Q: The target is a DUF6594 domain-containing protein from Hypocreales: MDVENGTGREGFPRLARRMAETPDYETFVFRKFDRLSARNLLHLESKLAYLEWQLDKADEQAAASPDNETLRSLRVWEAFEENSKHAGRLEQTRMKIAEDIRETLKEYRKICCIVS

The starting antibody Fv is: VH: DVQLQESGPSLVKPSQTLSLTCSVTGDSISYKPWSWIRKFPGNRLEYMGFVIAYFFTEYNPSLKSRISITRDTSKNQYYLDLNSVTTEDTATYYCANLDKGYWGQGTLVTVSA VL: DIVLTQSPATLSVTPGNSVSLSCRASQSIELYLHWYQQKSHESPRLLIKYASTLMSGIPSRFSGSGSGTDFTLSINSVETEDFGMYFCQQDLDDLGTFGGGTKLEIK

This is the structural model for those sequences.
Amino acid sequence: MDVENGTGREGFPRLARRMAETPDYETFVFRKFDRLSARNLLHLESKLAYLEWQLDKADEQAAASPDNETLRSLRVWEAFEENSKHAGRLEQTRMKIAEDIRETLKEYRKICCIVS
Amino acid sequence: DVQLQESGPSLVKPSQTLSLTCSVTGDSISYKPWSWIRKFPGNRLEYMGFVIAYFFTEYNPSLKSRISITRDTSKNQYYLDLNSVTTEDTATYYCANLDKGYWGQGTLVTVSA
Amino acid sequence: DIVLTQSPATLSVTPGNSVSLSCRASQSIELYLHWYQQKSHESPRLLIKYASTLMSGIPSRFSGSGSGTDFTLSINSVETEDFGMYFCQQDLDDLGTFGGGTKLEIK
């Protein structure tokens, strides 16, 4: 199931409602998408597991750093955000992982509305 | 505690597929990276690849299309398939979770005619 | 490709003396460097993660230092059970490249 977010269109809730309002093929269409939606959820869960692993590695590596700004960025959001703006800093990589997690969770939630 | 155990043949003929199983007890294999590593004669270690979750795998480029790592969460097992083996694939094969430092005992696989 | 070069290849030491083992990376791996010990007929044993963090249960005579490209594993007052192979490993990449190893043997 394609995600319509980012084009100004409604997401999964509106789409799921439109599908439910087509009774002649509702069961057939919904069952066809159930397998595709489940497969897509498994893919997104796999990506989330990978990103969590990457974030855990990056956080543990940062915690081993002697650099005070690196350590402060683990504790203080404003430090993390400011330091992530600088090329070559560990916070840039960690911020990219965090952003990928946020986007992946957003897609995951959209699909969960359709499967339920 | 967590235990990993390799199983499979100890002798494989050239050109065949080497297939190994890693059985994990004491932890679920879901959502964690599970790896295969091998040690050649002469004590060189080679990281072969890993699997995480259902669809995320990554393989050593030197093994390219010869390698496949898969899993079965209902059995709490993951697997190594190495196609088209040669005598240069003779090694001790380990399954591992490198993040936690968990390793199996290793299994020696000899590729010989 | 990230290459880890360990030196020396073999290090002979009398128990009670201290040693240092070197691992050099072909490009910066920040602190993504780990140390393993492998004795004959045993599986590798993780000693140190992230250059300097000693794993639970590892004797305090082991220590690690370094960052970027140059890393050192130090063993203070080597004991007889410390002889064996030592490997460094990086995981800045998803695939964990290993060094060629240093054999620590009795002098």
């Amino acid at each position: 199931m394609d995600v319509e977010n980012g084009t100004g269109r409604e997401g999964f809730p509106r789409l799921a409602r439109r599908m439910a309002e087509t009774p002649d093929y509702e069961t057939f269409v919904f069952r066809k998408f159930d397998r595709l939606s489940a497969r897509n959820l498994l893919h997104l869960e796999s990506k989330l597991a990978y990103l969590e692993w990457q974030l855990d590695k990056a956080d543990e590596q940062a915690a081993a750093s002697p650099d005070n700004e690196t350590l402060r960025s683990l504790r203080v959001w404003e430090a993390f955000e400011e330091n992530s703006k600088h090329a070559g800093r560990l916070e840039q990589t960690r911020m990219k992982i965090a952003e990928d997690i946020r986007e992946t969770l957003k897609e995951y939630r959209k699909i969960c509305c359709i499967v339920s | 505690d967590v235990q990993l155990q390799e199983s499979g043949p100890s002798l494989v003929k050239p050109s065949q597929t080497l297939s190994l199983t890693c059985s994990v007890t004491g932890d679920s294999i879901s959502y964690k990276p599970w790896s295969w590593i091998r040690k050649f004669p002469g004590n060189r270690l080679e990281y072969m690849g890993f699997v995480i979750a259902y669809f995320f795998t990554e393989y050593n480029p030197s093994l390219k299309s010869r390698i496949s790592i898969t899993r079965d969460t209902s059995k709490n097992q993951y697997y190594l398939d190495l196609n088209s083996v040669t005598t240069e694939d003779t090694a001790t094969y380990y399954c591992a979770n490198l993040d936690k430092g968990y390793w199996g005992q290793g299994t020696l696989v000899t590729v010989s005619a | 490709d990230i290459v880890l070069t360990q030196s020396p290849a073999t290090l002979s030491v009398t128990p009670g003396n201290s040693v240092s083992l070197s691992c050099r990376a072909s490009q910066s791996i920040e602190l993504y460097l780990h140390w393993y010990q492998q004795k004959s007929h045993e599986s590798p044993r993780l000693l140190i993660k992230y250059a300097s963090t000693l794993m639970s249960g590892i004797p305090s005579r082991f220590s690690g230092s370094g960052s970027g490209t140059d890393f050192t594993l130090s063993i203070n007052s080597v004991e007889t059970e410390d002889f064996g192979m030592y490997f460094c490993q990086q995981d800045l990449d998803d695939l964990g490249t290993f060094g060629g190893g240093t054999k620590l043997e009795i002098k």

A: All structures and binding outcomes here are computed predictions rather than measurements.

Q: With each chain numbered sequentially, H: and L: marking the binder's heavy and light chains, and target residues unprefixed, what do H:I52Y and H:F56I in CDR-H2 do?

A: They are predicted to impair binding. H:Y52 keeps the contacts with A49, Y50 and W53 and hydrogen-bonds to the A49 backbone, while H:I56 reaches S46 as well as Y50. However, H:Y31 loses its hydrogen bond to E45, and H:A53 and H:Y54 lose their S46 contacts. The larger tyrosine may displace the loop.

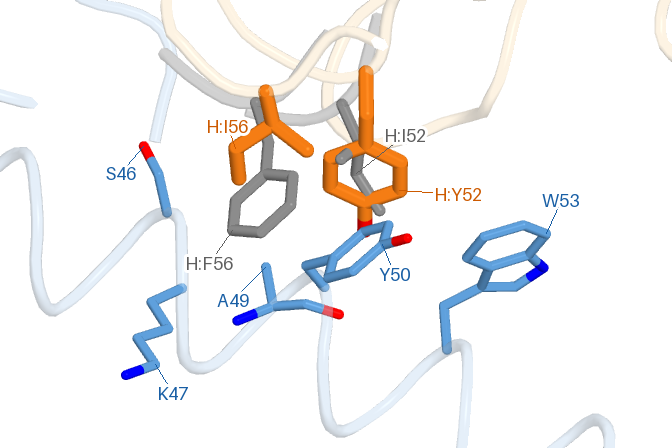
H:I52Y and H:F56I near S46, A49, Y50 and W53, with old side chains gray, new ones orange and target residues blue. Each close-up shows one of several predicted models, with close polar atoms joined by dashes; the text counts only contacts that most of the models share.

Q: What about H:Y54A and H:F55V in CDR-H2, with L:D91F in CDR-L3?

A: They are predicted to be tolerated, and the parent stays. The smaller heavy-chain residues give up packing against L42 and H43, though H:V55 retains the backbone hydrogen bond to S46. L:F91 loses the backbone bond to K57, but a new salt bridge from L:D94 to K57 may compensate.

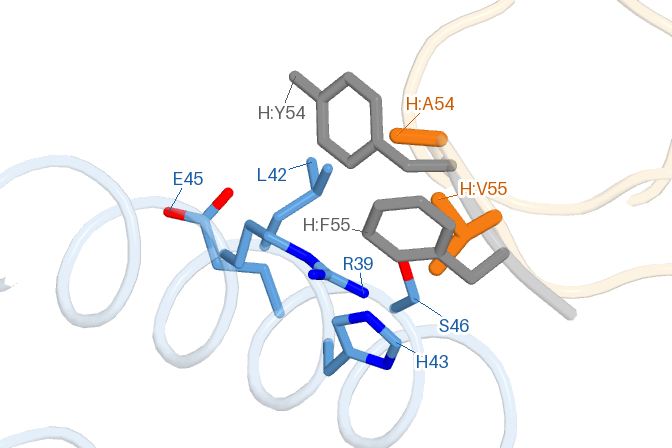
H:Y54A and H:F55V beside L42, H43 and S46.

Q: And L:E30H and L:L31Q in CDR-L1, with L:D94V in CDR-L3?

A: This variant is predicted to bind worse. The pose shifts, L:H30 loses Q61 and L90, and L:Q31 only grazes the Q61, A64 and S65 patch that leucine covers. Valine's side chain cannot replace the hydrogen bonds from L:D94 to Y50 and Q54. New contacts, including a salt bridge from L:D91 to K57, apparently fall short.

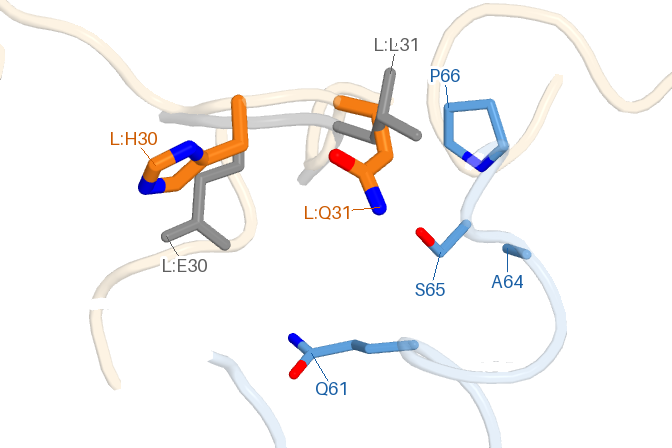
L:E30H and L:L31Q near Q61, A64 and S65, with the old binder superimposed on the new pose.

Q: How do H:I52L and H:F56V in CDR-H2 fare?

A: They are predicted to improve binding, and this becomes the parent. Leucine keeps the contacts with A49, Y50 and W53, valine touches S46 as well as Y50, and L:D94 gains contact with W53. The hydrogen bonds from H:Y31 and H:Y54 disappear, as in the first round, so their loss alone cannot explain that setback. Moderately sized aliphatic side chains may fit this helix face best.

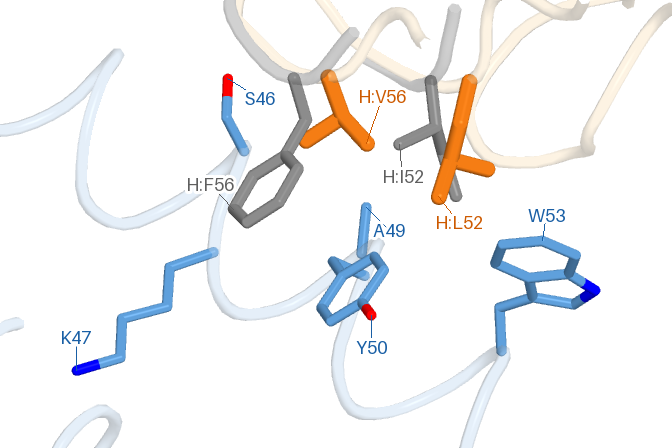
H:I52L and H:F56V against S46, A49, Y50 and W53.

Q: What follows from L:Y32F in CDR-L1 and L:D93F in CDR-L3?

A: The predicted effect is strongly negative. Without the hydroxyl, L:F32 keeps Q61 but loses K57, while L:F93 trades a faint K57 contact for packing against T93. Hydrogen bonds from H:F55 to S46 and L:D94 to Y50 also vanish, suggesting a disturbance across the interface.

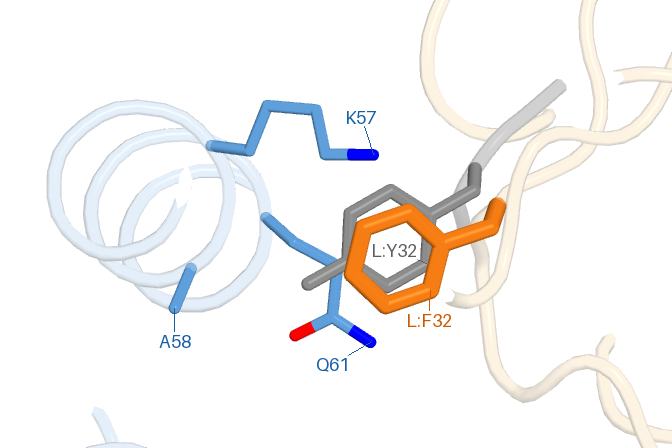
L:Y32F beside K57, A58 and Q61.

Q: What about H:P33A in CDR-H1 with L:L31A?

A: The pair is predicted to be severely damaging. In the parent, H:P33 rests against W53, and L:L31 against Q61, A64 and S65. The variant cannot be placed reliably, so lost nonpolar packing is only a plausible explanation.

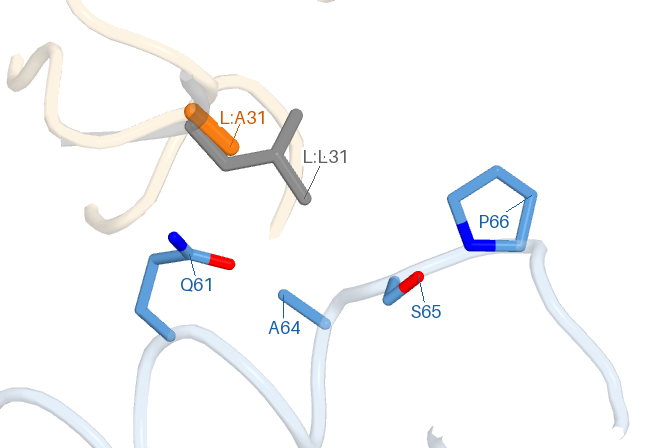
L:L31A near Q61, A64 and S65, with the variant overlaid on the parent's pose.

Q: And H:F50E and H:F55W in CDR-H2, with H:D99G in CDR-H3?

A: They are predicted to impair binding greatly, leaving no dependable pose. The parent holds W53 through the H:F50 ring and a hydrogen bond from H:D99, and both side chains are replaced. Tryptophan might also crowd the H:F55 site at L42, H43 and S46.

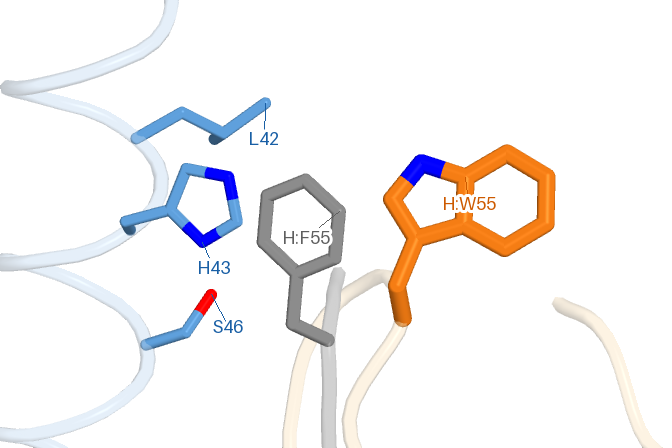
H:F55W near L42, H43 and S46, with the variant overlaid on the parent's pose.

Q: What do H:F50Y, L:L31N and L:D93N do?

A: Their predicted effect is negative. H:Y50 still meets W53, and L:N93 remains marginal at K57. L:N31 hydrogen-bonds to Q61 but gives up A64 and S65, while L:E30 loses its own Q61 bond and L:Y32 loses K57. A new salt bridge from framework residue L:K49 to E60 seems insufficient to repay the lost packing.

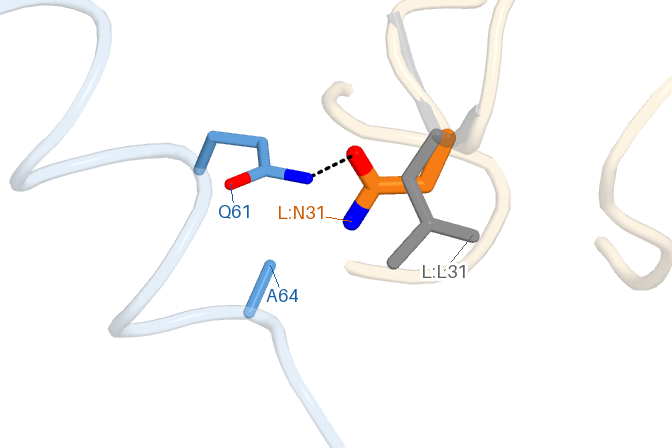
L:L31N beside Q61 and A64, with the old binder superimposed on the new pose.

Q: How about H:P33L, H:F55Y and L:Y32W?

A: This variant is predicted to bind far worse. Its placement is uncertain, so the new contacts are unknown. All three mutations enlarge residues already touching the target, at W53, around H43, and at K57 and Q61 respectively, so crowding is possible.

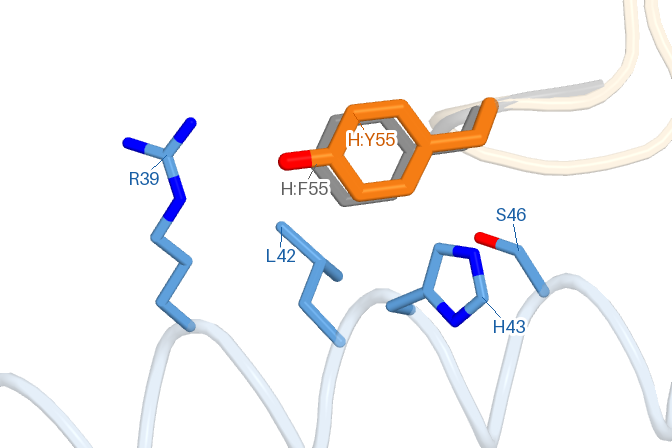
H:F55Y with R39, L42, H43 and S46.

Q: What happens with H:A53S in CDR-H2 and L:L31K?

A: They are predicted to be damaging. Serine adds a hydrogen bond to the existing S46 contact, and L:K49 pairs with E60, but L:K31 keeps only Q61 of leucine's partners. That patch may prefer a branched nonpolar side chain to a flexible charged one.

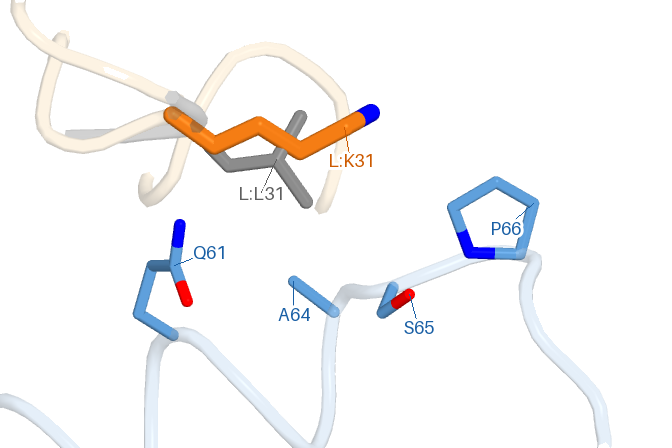
L:L31K near Q61, A64, S65 and P66.

Q: And H:L52S and L:Y32R, with L:L92K in CDR-L3?

A: The predicted effect is sharply negative, and no trustworthy pose emerges. Serine probably cannot replace leucine against A49, Y50 and W53. L:Y32 contacts K57 and L:L92 lies just at its edge, so positive charges at both positions could repel that lysine.

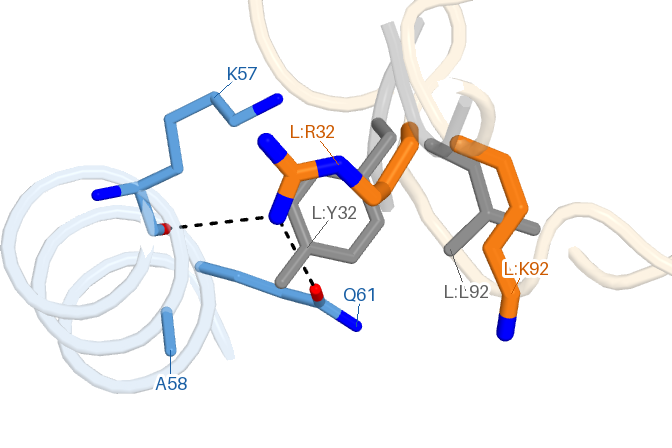
L:Y32R and L:L92K near K57, A58 and Q61.

Q: What about H:F55Q and H:V56A?

A: They are predicted to impair binding. Glutamine hydrogen-bonds to H43 but loses phenylalanine's contacts with L42 and S46, including the backbone bond. Alanine loses Y50 and scarcely reaches S46, and L:D94 parts from W53. The new polar bond apparently cannot replace this hydrophobic cover.

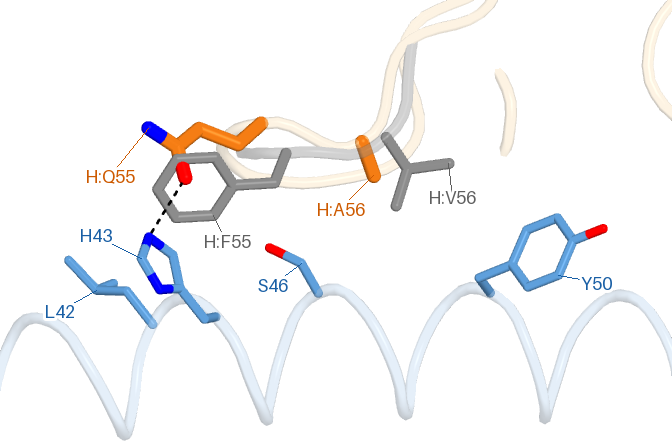
H:F55Q and H:V56A beside L42, H43, S46 and Y50.

Q: How does H:L52S fare with L:Y50I in CDR-L2?

A: The combination is predicted to be highly damaging, with the pose unresolved. Serine again removes the leucine facing W53. L:Y50 lies along E60, Q61 and A64 and hydrogen-bonds to E60, a bond isoleucine's side chain cannot make. Either loss could be responsible.

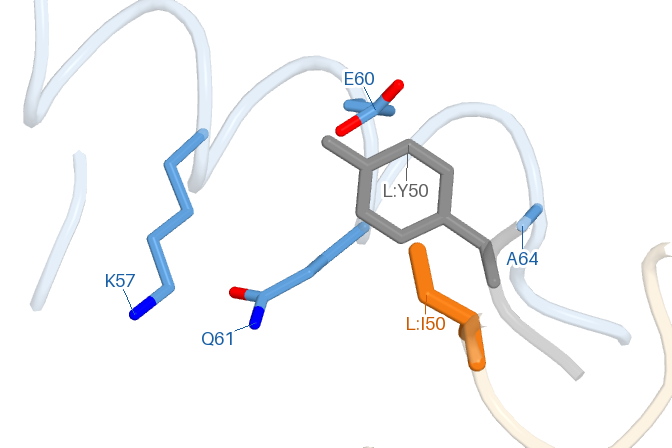
L:Y50I near K57, E60, Q61 and A64.

Q: What do H:E58K in CDR-H2, L:Y32T, and L:S52R in CDR-L2 do?

A: They are predicted to be advantageous, and all pass into the parent. L:R52 reaches P66, where serine has no stable contact, while L:T32 largely withdraws from K57 and Q61. Salt bridges form from L:K49 to E60 and L:D94 to K57, L:Y50 switches its hydrogen bond from E60 to the K57 backbone, and L:L31 loses A64. The smaller threonine may allow this rearrangement, but its effect is not isolated. Neither H:E58 nor H:K58 holds a lasting contact.

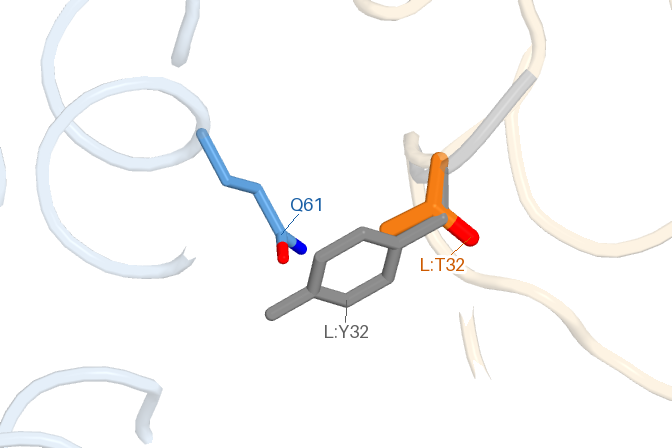
L:Y32T beside Q61, with the old binder superimposed on the new pose.

Q: And H:L52I, L:L31I and L:Y50R?

A: This variant is predicted to bind much worse. L:R50 gains a salt bridge to E60 but loses the bond to the K57 backbone. H:I52 loses target Y50, and L:I31 moves from S65 to Q61 and A64. Shape may matter more here than an added charge pair.

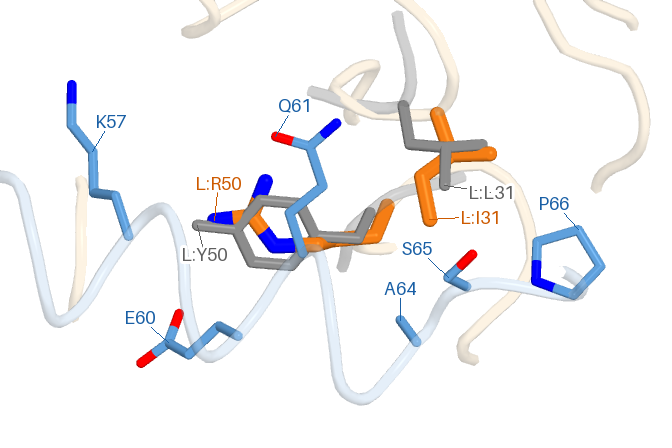
L:Y50R and L:L31I near K57, E60, Q61, A64 and S65.

Q: What about H:T57I in CDR-H2 with L:D91S?

A: They are predicted to improve binding, giving a new parent. H:I57, like the threonine before it, has no persistent target contact, and L:S91 only brushes K57, as the aspartate does. The contacts do not explain the gain.

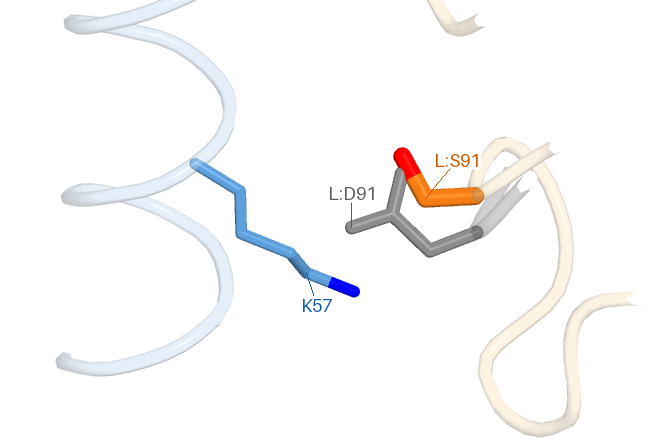
L:D91S beside K57.

Q: Which design is best overall?

A: This latest parent, which is predicted to bind far better than the start. It carries H:I52L, H:F56V, H:T57I, H:E58K, L:Y32T, L:S52R and L:D91S: VH: DVQLQESGPSLVKPSQTLSLTCSVTGDSISYKPWSWIRKFPGNRLEYMGFVLAYFVIKYNPSLKSRISITRDTSKNQYYLDLNSVTTEDTATYYCANLDKGYWGQGTLVTVSA VL: DIVLTQSPATLSVTPGNSVSLSCRASQSIELTLHWYQQKSHESPRLLIKYARTLMSGIPSRFSGSGSGTDFTLSINSVETEDFGMYFCQQSLDDLGTFGGGTKLEIK

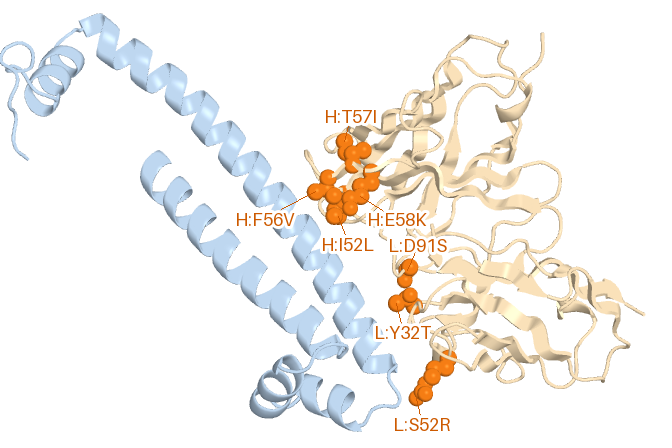
The final complex, with the target pale blue, the binder pale orange and side chains that differ from the start as orange spheres.

Q: What does this target want from a binder?

A: The predictions favor nonpolar cover along the helix from L42 to W53. H:L52 and H:V56 supply aliphatic packing, H:P33 and H:F50 flank W53, and H:D99 hydrogen-bonds to it. H:F55 covers L42, H43 and S46, though valine is tolerated there in one combination.

Further along, they favor polar partners: L:D94 for Y50, Q54 and K57, L:K49 for E60, L:E30 for Q61 and L:Y50 for the K57 backbone. L:L31 and L:R52 cover the stretch from A64 to P66, with small residues at L:T32 and L:S91.

They disfavor serine or tyrosine in place of H:L52, stripping away W53's partners, replacing L:L31 or L:Y50, and trading packing for an extra polar bond. Because every round combines mutations, these preferences at single positions remain inferences.